The target is a transglycosylase SLT domain-containing protein from Actinomycetes: MGWVYPPLLLKGLAFLVVPPDQMAAFTAIISRESSWNVFAVNPSSGAYGLAQALPAEKMSAEGVDWFFNPLTQLRWAYKYMNKRYGSPNAAWDFWQQHHWY

The starting binder is a nanobody: EVQLVESGGGLVQPGGSLRLSCAASGRTSGINSMAWYRQAPGKGRELVAGITRGGSTHYADSVKGRFTISRDNAKNTLYLQMNSLRPEDTAVYYCAALYVDLSLLFNLPSLFKIYWGQGTLVTVSS

In silico complex, binder last:
């Protein structure tokens, strides 16, 4: 397992980004997508990181260092869930029905 | 506390090869993942290839099959073997390293540091 960061640390970083009422859903999605592995790769699709971005380079909108900076990945994930679904809560509802987001 | 120095850049014809090196010095025991970035004139800096501490690699689509990232942890040196070079590969290439200091666990913004080298110019031209 290529974990560099303890999941508790990463959840603490997420708290800096995500409003408290969205944290449960946000953390549930990240847990299912990557098991909190900053370097997770889906071998079939190439999806990368905490939120399994596809393509990974989309995260560059939040910072050039998306490859190894978990805060950049988390900021991107939060903005993506808001843009695509309206909120992390809404994204989690979708995930529970479809098992992807 | 960590210095990164790139070398190996230069002028090369299309189809040619170069090998970039990045020597890390200072408190290198805290270095985790490393990467090569590049910045072409008038463009933003982009990831070329990354390598984790455990050796897993990632490549930008534009360089897959042509470039190989590797590291020698004993020498604290990162490499980029660049083959089949094209004019669009012309850029300043930067070494980057993620440094993690777990002694700062409760100061989250200071927990991670990204060190950058000064860059080495690669020009691919006839």
């Amino acid at each position: 397992m290529g974990w560099v960061y303890p999941p508790l640390l990463l959840k603490g970083l997420a708290f800096l980004v995500v409003p408290p009422d969205q944290m449960a859903a946000f953390t549930a999605i990240i847990s299912r997508e990557s098991s909190w592995n900053v370097f997770a790769v889906n071998p079939s699709s190439g999806a990368y990181g905490l939120a399994q971005a596809l393509p990974a380079e989309k995260m560059s909108a939040e910072g050039v260092d998306w490859f190894f900076n978990p805060l950049t990945q988390l900021r991107w994930a939060y903005k993506y869930m808001n843009k695509r679904y309206g909120s992390p809560n809404a994204a989690w509802d979708f995930w529970q029905q479809h098992h992807w987001y | 506390e960590v210095q990164l120095v790139e070398s190996g850049g230069g002028l090369v014809q299309p189809g040619g090869s170069l090998r970039l090196s990045c020597a890390a010095s200072g408190r290198t025991s805290g270095i985790n993942s490393m990467a090569w970035y590049r910045q072409a004139p008038g463009k933003g800096r982009e990831l070329v290839a990354g390598i984790t501490r455990g050796g897993s690699t990632h490549y930008a689509d534009s360089v897959k099959g042509r470039f190989t990232i590797s590291r020698d942890n004993a020498k604290n040196t990162l490499y980029l073997q660049m083959n089949s070079l094209r004019p669009e590969d012309t850029a300043v290439y930067y070494c980057a390293a993620l440094y993690v200091d777990l002694s700062l666990l409760f100061n989250l913004p200071s927990l991670f540091k990204i060190y950058w080298g000064q860059g080495t110019l690669v020009t691919v031209s006839s």

The site combines a target loop running from Val64 to Asn69, the nearby Tyr5 and Phe39, and a helical patch bearing Leu9, Leu13 and Leu16. The nanobody meets it with framework residues and all three CDR loops. Numbering is sequential along each chain, not an antibody scheme. Every structure and binding effect here is computed, not measured. Each variant is built on, and compared with, the best design so far, the incumbent.

What if CDR3's valine 100, which grazes target Tyr5, changes to phenylalanine?

Result: Predicted affinity is about the same, so valine stays. The ring reaches target Trp3, Tyr5 and Leu9, but the added contact brings no clear benefit.

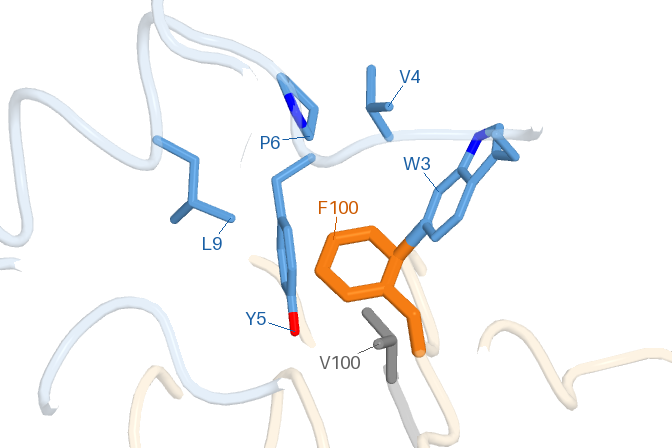
Valine 100 to phenylalanine, with the old side chain gray, the new one orange and target residues, including Trp3, Tyr5 and Leu9, blue. Throughout, dashed lines are the polar contacts of just the one model drawn; only those that persist from model to model count as bonds in the text.

How about isoleucine 114 to threonine, where CDR3 lies against target Asp65 and Phe68?

Result: The modelled interface improves greatly, and this variant becomes the incumbent. Threonine keeps both neighbours and hydrogen-bonds to Asp65, whose carboxylate probably prefers a hydroxyl to plain hydrocarbon. Elsewhere, binder Asn32 gains a hydrogen bond to target Tyr5.

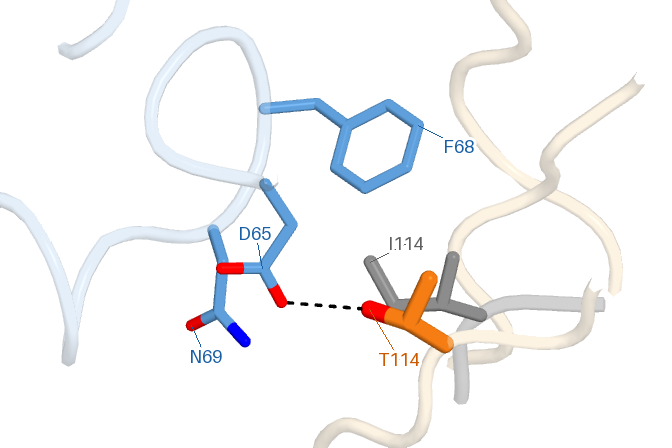
Isoleucine 114 to threonine, beside target Asp65, Phe68 and Asn69.

What comes of pairing serine 56 to glycine with leucine 98 to phenylalanine? The CDR2 serine brushes target Met1 and Gly2, while the CDR3 leucine rests on target Phe68 and Asn69.

Result: The pair is expected to hurt. Gly56 makes no lasting contact and Phe98 adds target Pro70, but binder Ala35 and Ala96 lose target Phe68, and Thr114 loses its hydrogen bond. The larger ring may disturb its neighbours, though this variant cannot separate the swaps.

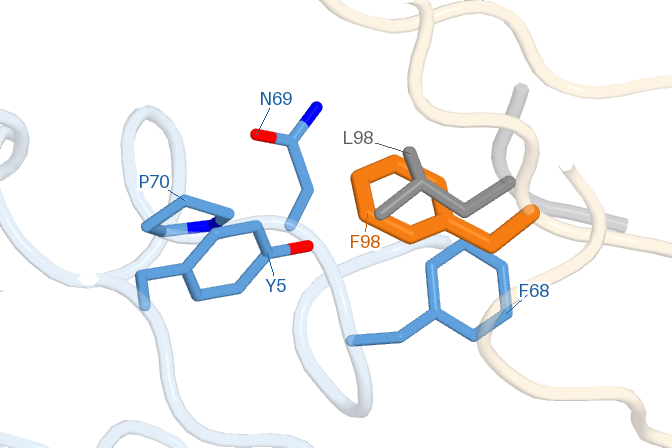
Leucine 98 to phenylalanine, near target Phe68, Asn69 and Pro70.

And leucine 98 to asparagine, putting a polar group by target Phe68 and Asn69?

Result: Predicted affinity decreases. Asn98 keeps Phe68 and hydrogen-bonds to target Tyr5, but loses Asn69, and binder Thr114 again loses its hydrogen bond. Leucine's shape seems to support this region better than either replacement.

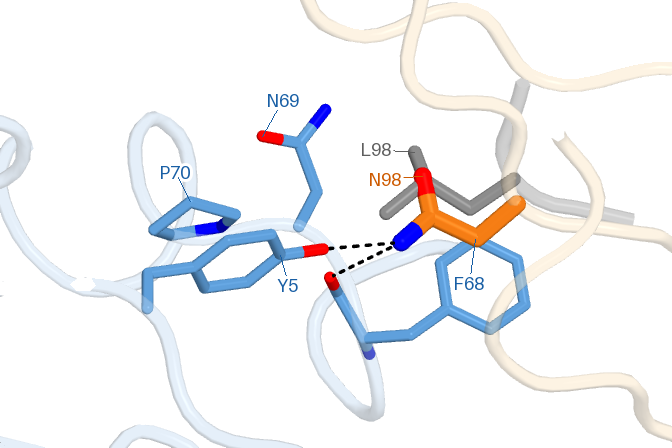
Leucine 98 to asparagine, near target Tyr5, Phe68 and Asn69.

What does serine 33 to tryptophan do, where CDR1 touches target Phe68?

Result: It is predicted to destabilize the complex severely. The indole contacts target Phe39, Phe67 and Phe68, so the contacts alone do not explain the drop. Crowding is one possibility.

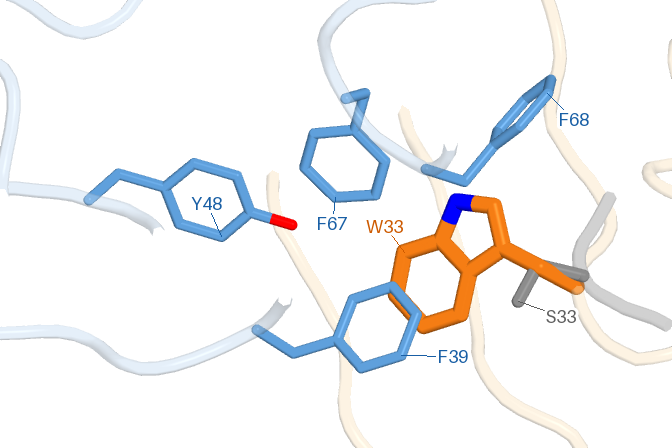
Serine 33 to tryptophan, among target Phe39, Phe67 and Phe68.

How do alanine 35 to tyrosine and proline 109 to isoleucine fare together? The CDR1 alanine meets target Phe68, and the CDR3 proline meets target Leu16.

Result: The variant is predicted to bind worse. Tyr35 contacts target Phe67 and Phe68, Ile109 only skims target Leu71 and Arg75, and the nanobody shifts position. Tyrosine's bulk may push it aside, although either swap could be responsible.

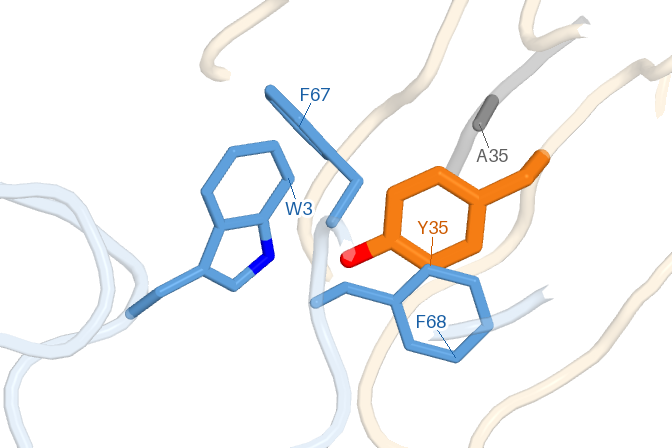
Alanine 35 to tyrosine, with target Trp3, Phe67 and Phe68.

What about serine 56 to glycine alone, at its glancing contact with target Met1 and Gly2?

Result: The modelled interface is about as good as before, and serine stays. The lost contact appears dispensable, which points to Phe98 as the trouble in the earlier pair.

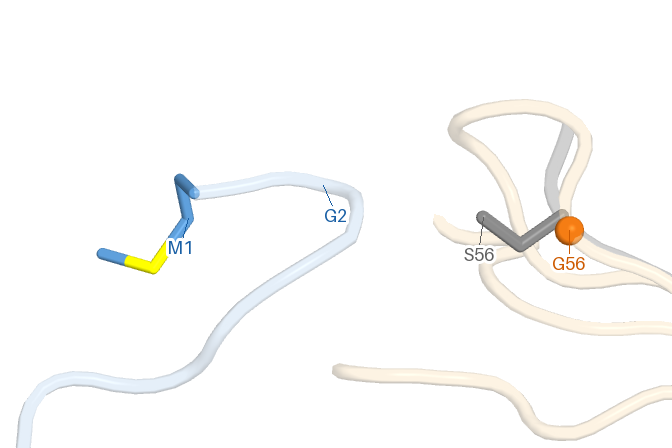
Serine 56 to glycine, near target Met1 and Gly2.

What follows from phenylalanine 112 to tryptophan, where CDR3 sits against target Tyr5, Leu13 and Pro70?

Result: The modelled interface deteriorates. Trp112 adds target Leu9 and Leu10 and a hydrogen bond to Tyr5, but binder Asn32 loses its own bond to that tyrosine, and binder Leu98 loses target Asn69. The bigger ring may cost its neighbours more than it gains.

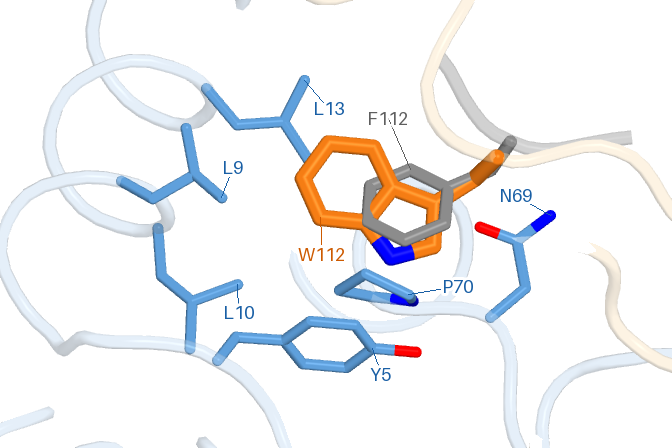
Phenylalanine 112 to tryptophan, among target Tyr5, Leu9, Leu10, Leu13 and Pro70.

What if serine 33 to tryptophan is combined with leucine 108 to tryptophan? The serine borders target Phe68, and the CDR3 leucine lies on target Gly12 and Leu13.

Result: Predicted affinity decreases sharply. The nanobody cannot be placed reliably, so there are no new contacts to interpret. Trp33 was already damaging alone, leaving the effect of Trp108 unknown.

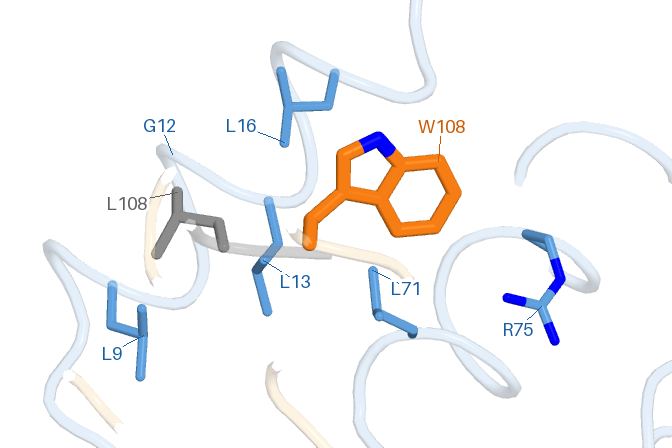
Leucine 108 to tryptophan, near target Gly12, Leu13 and Leu16.

How does histidine 58 to arginine play out, where CDR2 contacts target Phe67?

Result: The swap is expected to help, and it joins Thr114 in the incumbent. Arginine keeps Phe67 and extends to target Tyr48. Its long, positively charged side chain plausibly suits these aromatic rings and the nearby target Glu57.

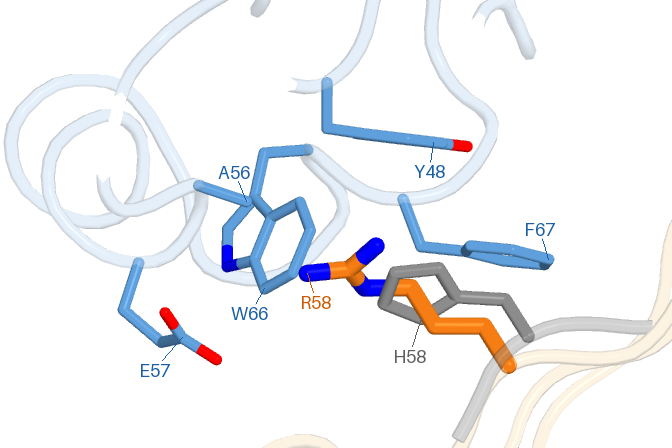
Histidine 58 to arginine, with target Tyr48, Glu57, Trp66 and Phe67.

What about glycine 54 to alanine, at a CDR2 position with no consistent hold on the target?

Result: Predicted affinity hardly moves, so glycine stays. The new methyl group meets target Gly2, a contact at the chain's end that seems to matter little.

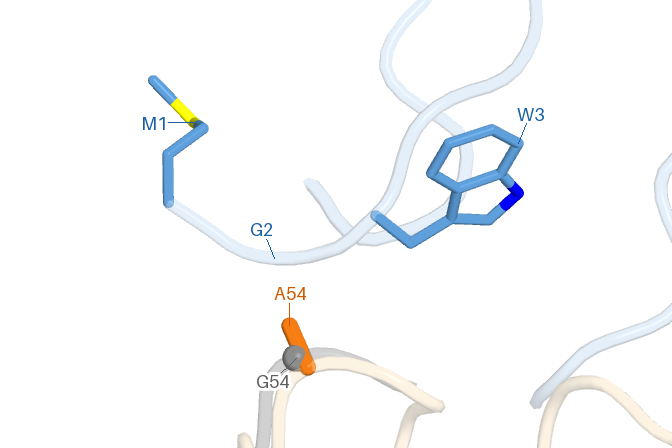
Glycine 54 to alanine, beside target Met1, Gly2 and Trp3.

What happens with arginine 58 to asparagine plus proline 109 to leucine? The arginine spans target Tyr48 and Phe67, and the proline touches target Leu16.

Result: Together they are predicted to destabilize the complex. Leu109 keeps Leu16 and adds target Leu71, but the shorter Asn58 gives up Tyr48. Losing arginine's reach and charge may outweigh any gain, though neither swap is isolated.

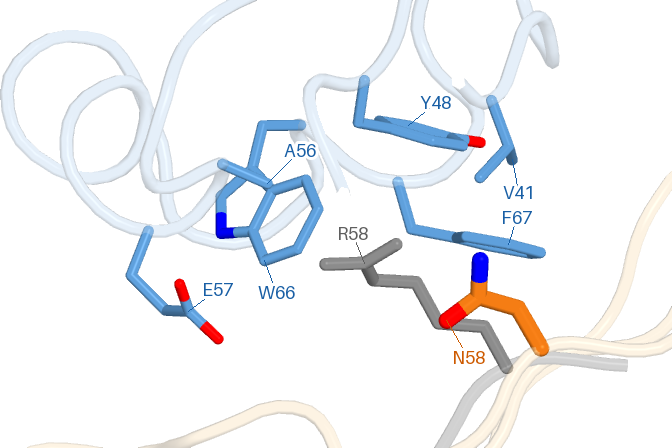
Arginine 58 to asparagine, near target Tyr48, Trp66 and Phe67.

And alanine 96 to leucine, where the base of CDR3 meets target Phe68?

Result: This variant is predicted to bind much worse. Leu96 still touches Phe68, but binder Ala35 no longer does. The extra bulk probably takes up space that the target's ring needs.

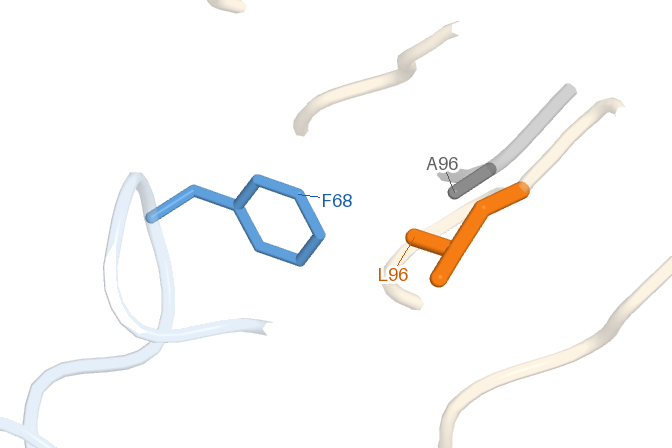
Alanine 96 to leucine, beside target Phe68.

How do serine 33 to alanine and arginine 58 to asparagine combine? The serine adjoins target Phe68, and the arginine lies along target Tyr48 and Phe67.

Result: The modelled interface deteriorates markedly. Ala33 keeps Phe68, while Asn58 again lacks Tyr48. The steeper drop than in the other Asn58 variant could reflect the missing serine hydroxyl or the absence of Leu109.

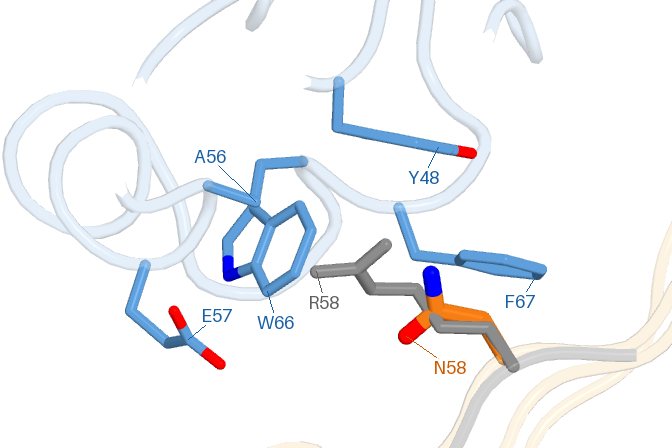
Arginine 58 to asparagine, with target Tyr48, Glu57 and Phe67.

What of asparagine 32 to aspartate with proline 109 to leucine? The CDR1 asparagine hydrogen-bonds to target Tyr5, and the proline rests on target Leu16.

Result: Predicted affinity increases, and both swaps enter the incumbent. Asp32 keeps the hydrogen bond and also nestles against Tyr5. Leu109 spans target Leu16 and Leu71, and binder Leu108 regains Leu16. A snugger polar contact and fuller hydrophobic cover may both contribute, but their shares are unknown.

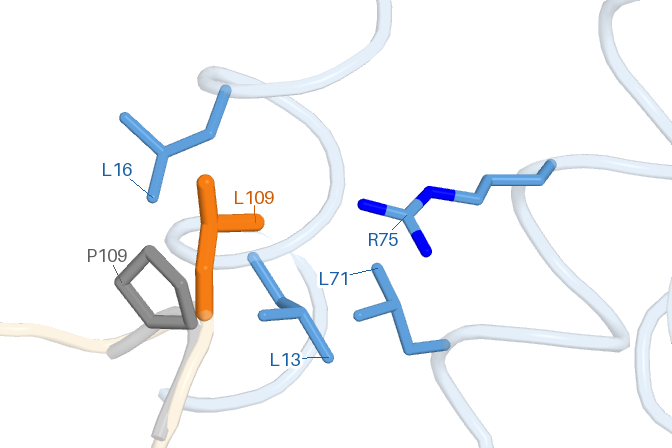
Proline 109 to leucine, near target Leu13, Leu16, Leu71 and Arg75.

What does threonine 52 to isoleucine bring, where CDR2 touches target Phe39?

Result: It is expected to make little difference, and threonine stays. Ile52 adds target Phe67, while binder Arg58 loses a contact it has in the incumbent with target Trp66, perhaps an even trade.

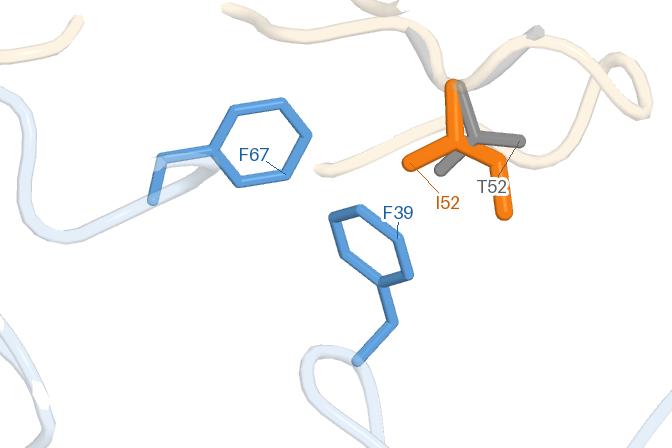
Threonine 52 to isoleucine, beside target Phe39 and Phe67.

How about alanine 35 to valine with alanine 97 to valine? The first sits against target Phe68, which the second, in CDR3, only brushes.

Result: The pair is expected to hurt badly, and no dependable binding arrangement emerges. Branched side chains may crowd the space around Phe68, but neither swap can be singled out.

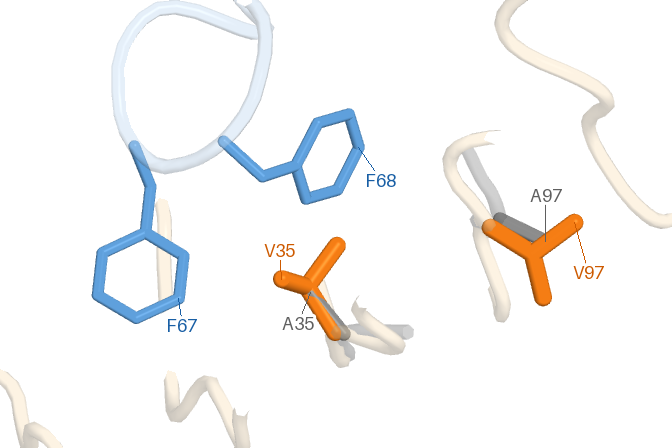
Alanine 35 to valine and alanine 97 to valine, with target Phe67 and Phe68.

What does the charge reversal of arginine 58 to glutamate do? In the incumbent, this arginine touches target Tyr48, Trp66 and Phe67.

Result: The variant is predicted to bind worse, so arginine stays. Glu58 retains only Phe67 and may be repelled by target Glu57. Like histidine and asparagine, it falls short of Tyr48.

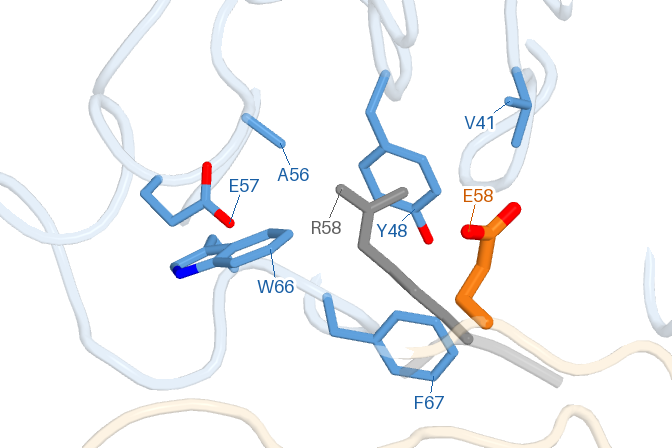
Arginine 58 to glutamate, near target Tyr48, Glu57, Trp66 and Phe67.

The best design overall carries isoleucine 114 to threonine, histidine 58 to arginine, asparagine 32 to aspartate and proline 109 to leucine. It is predicted to bind far better than the start, with a confidently modelled interface.

Its sequence is: EVQLVESGGGLVQPGGSLRLSCAASGRTSGIDSMAWYRQAPGKGRELVAGITRGGSTRYADSVKGRFTISRDNAKNTLYLQMNSLRPEDTAVYYCAALYVDLSLLFNLLSLFKTYWGQGTLVTVSS

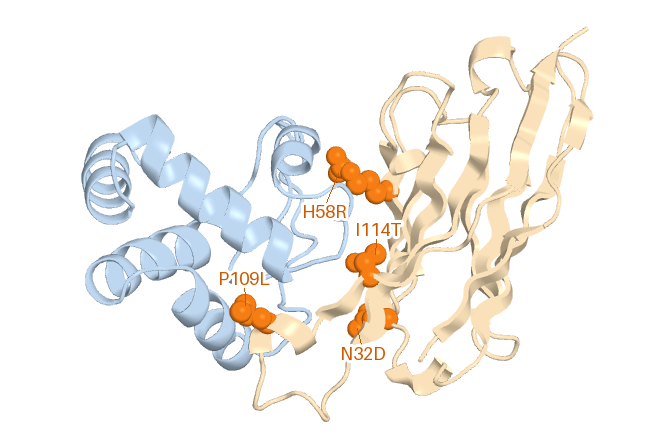
The whole final complex, with the target pale blue, the binder pale orange and side chains that differ from the start as orange spheres.

The predictions favor a binder that leaves room for target Phe68, surrounding it with small Ser33, Ala35 and Ala96 and the aliphatic Leu98. They favor threonine at 114 to hydrogen-bond with target Asp65, and a long, positive arginine at 58 against target Tyr48, Trp66 and Phe67. Binder Asp32 and Leu109 are favored as a pair, one bonding to target Tyr5 and the other joining Leu108, Leu111 and Phe112 over the target's helical leucines. Framework Tyr37, Leu47 and Trp116 also hold the target loop, though they were never varied.

The predictions argue against adding bulk around target Phe68, and against asparagine at binder position 98, glutamate at 58 or tryptophan at 112. Extra contacts at binder positions 52, 54 and 100 earn little, so preserving the fit around that central ring appears to matter more than touching more of the target.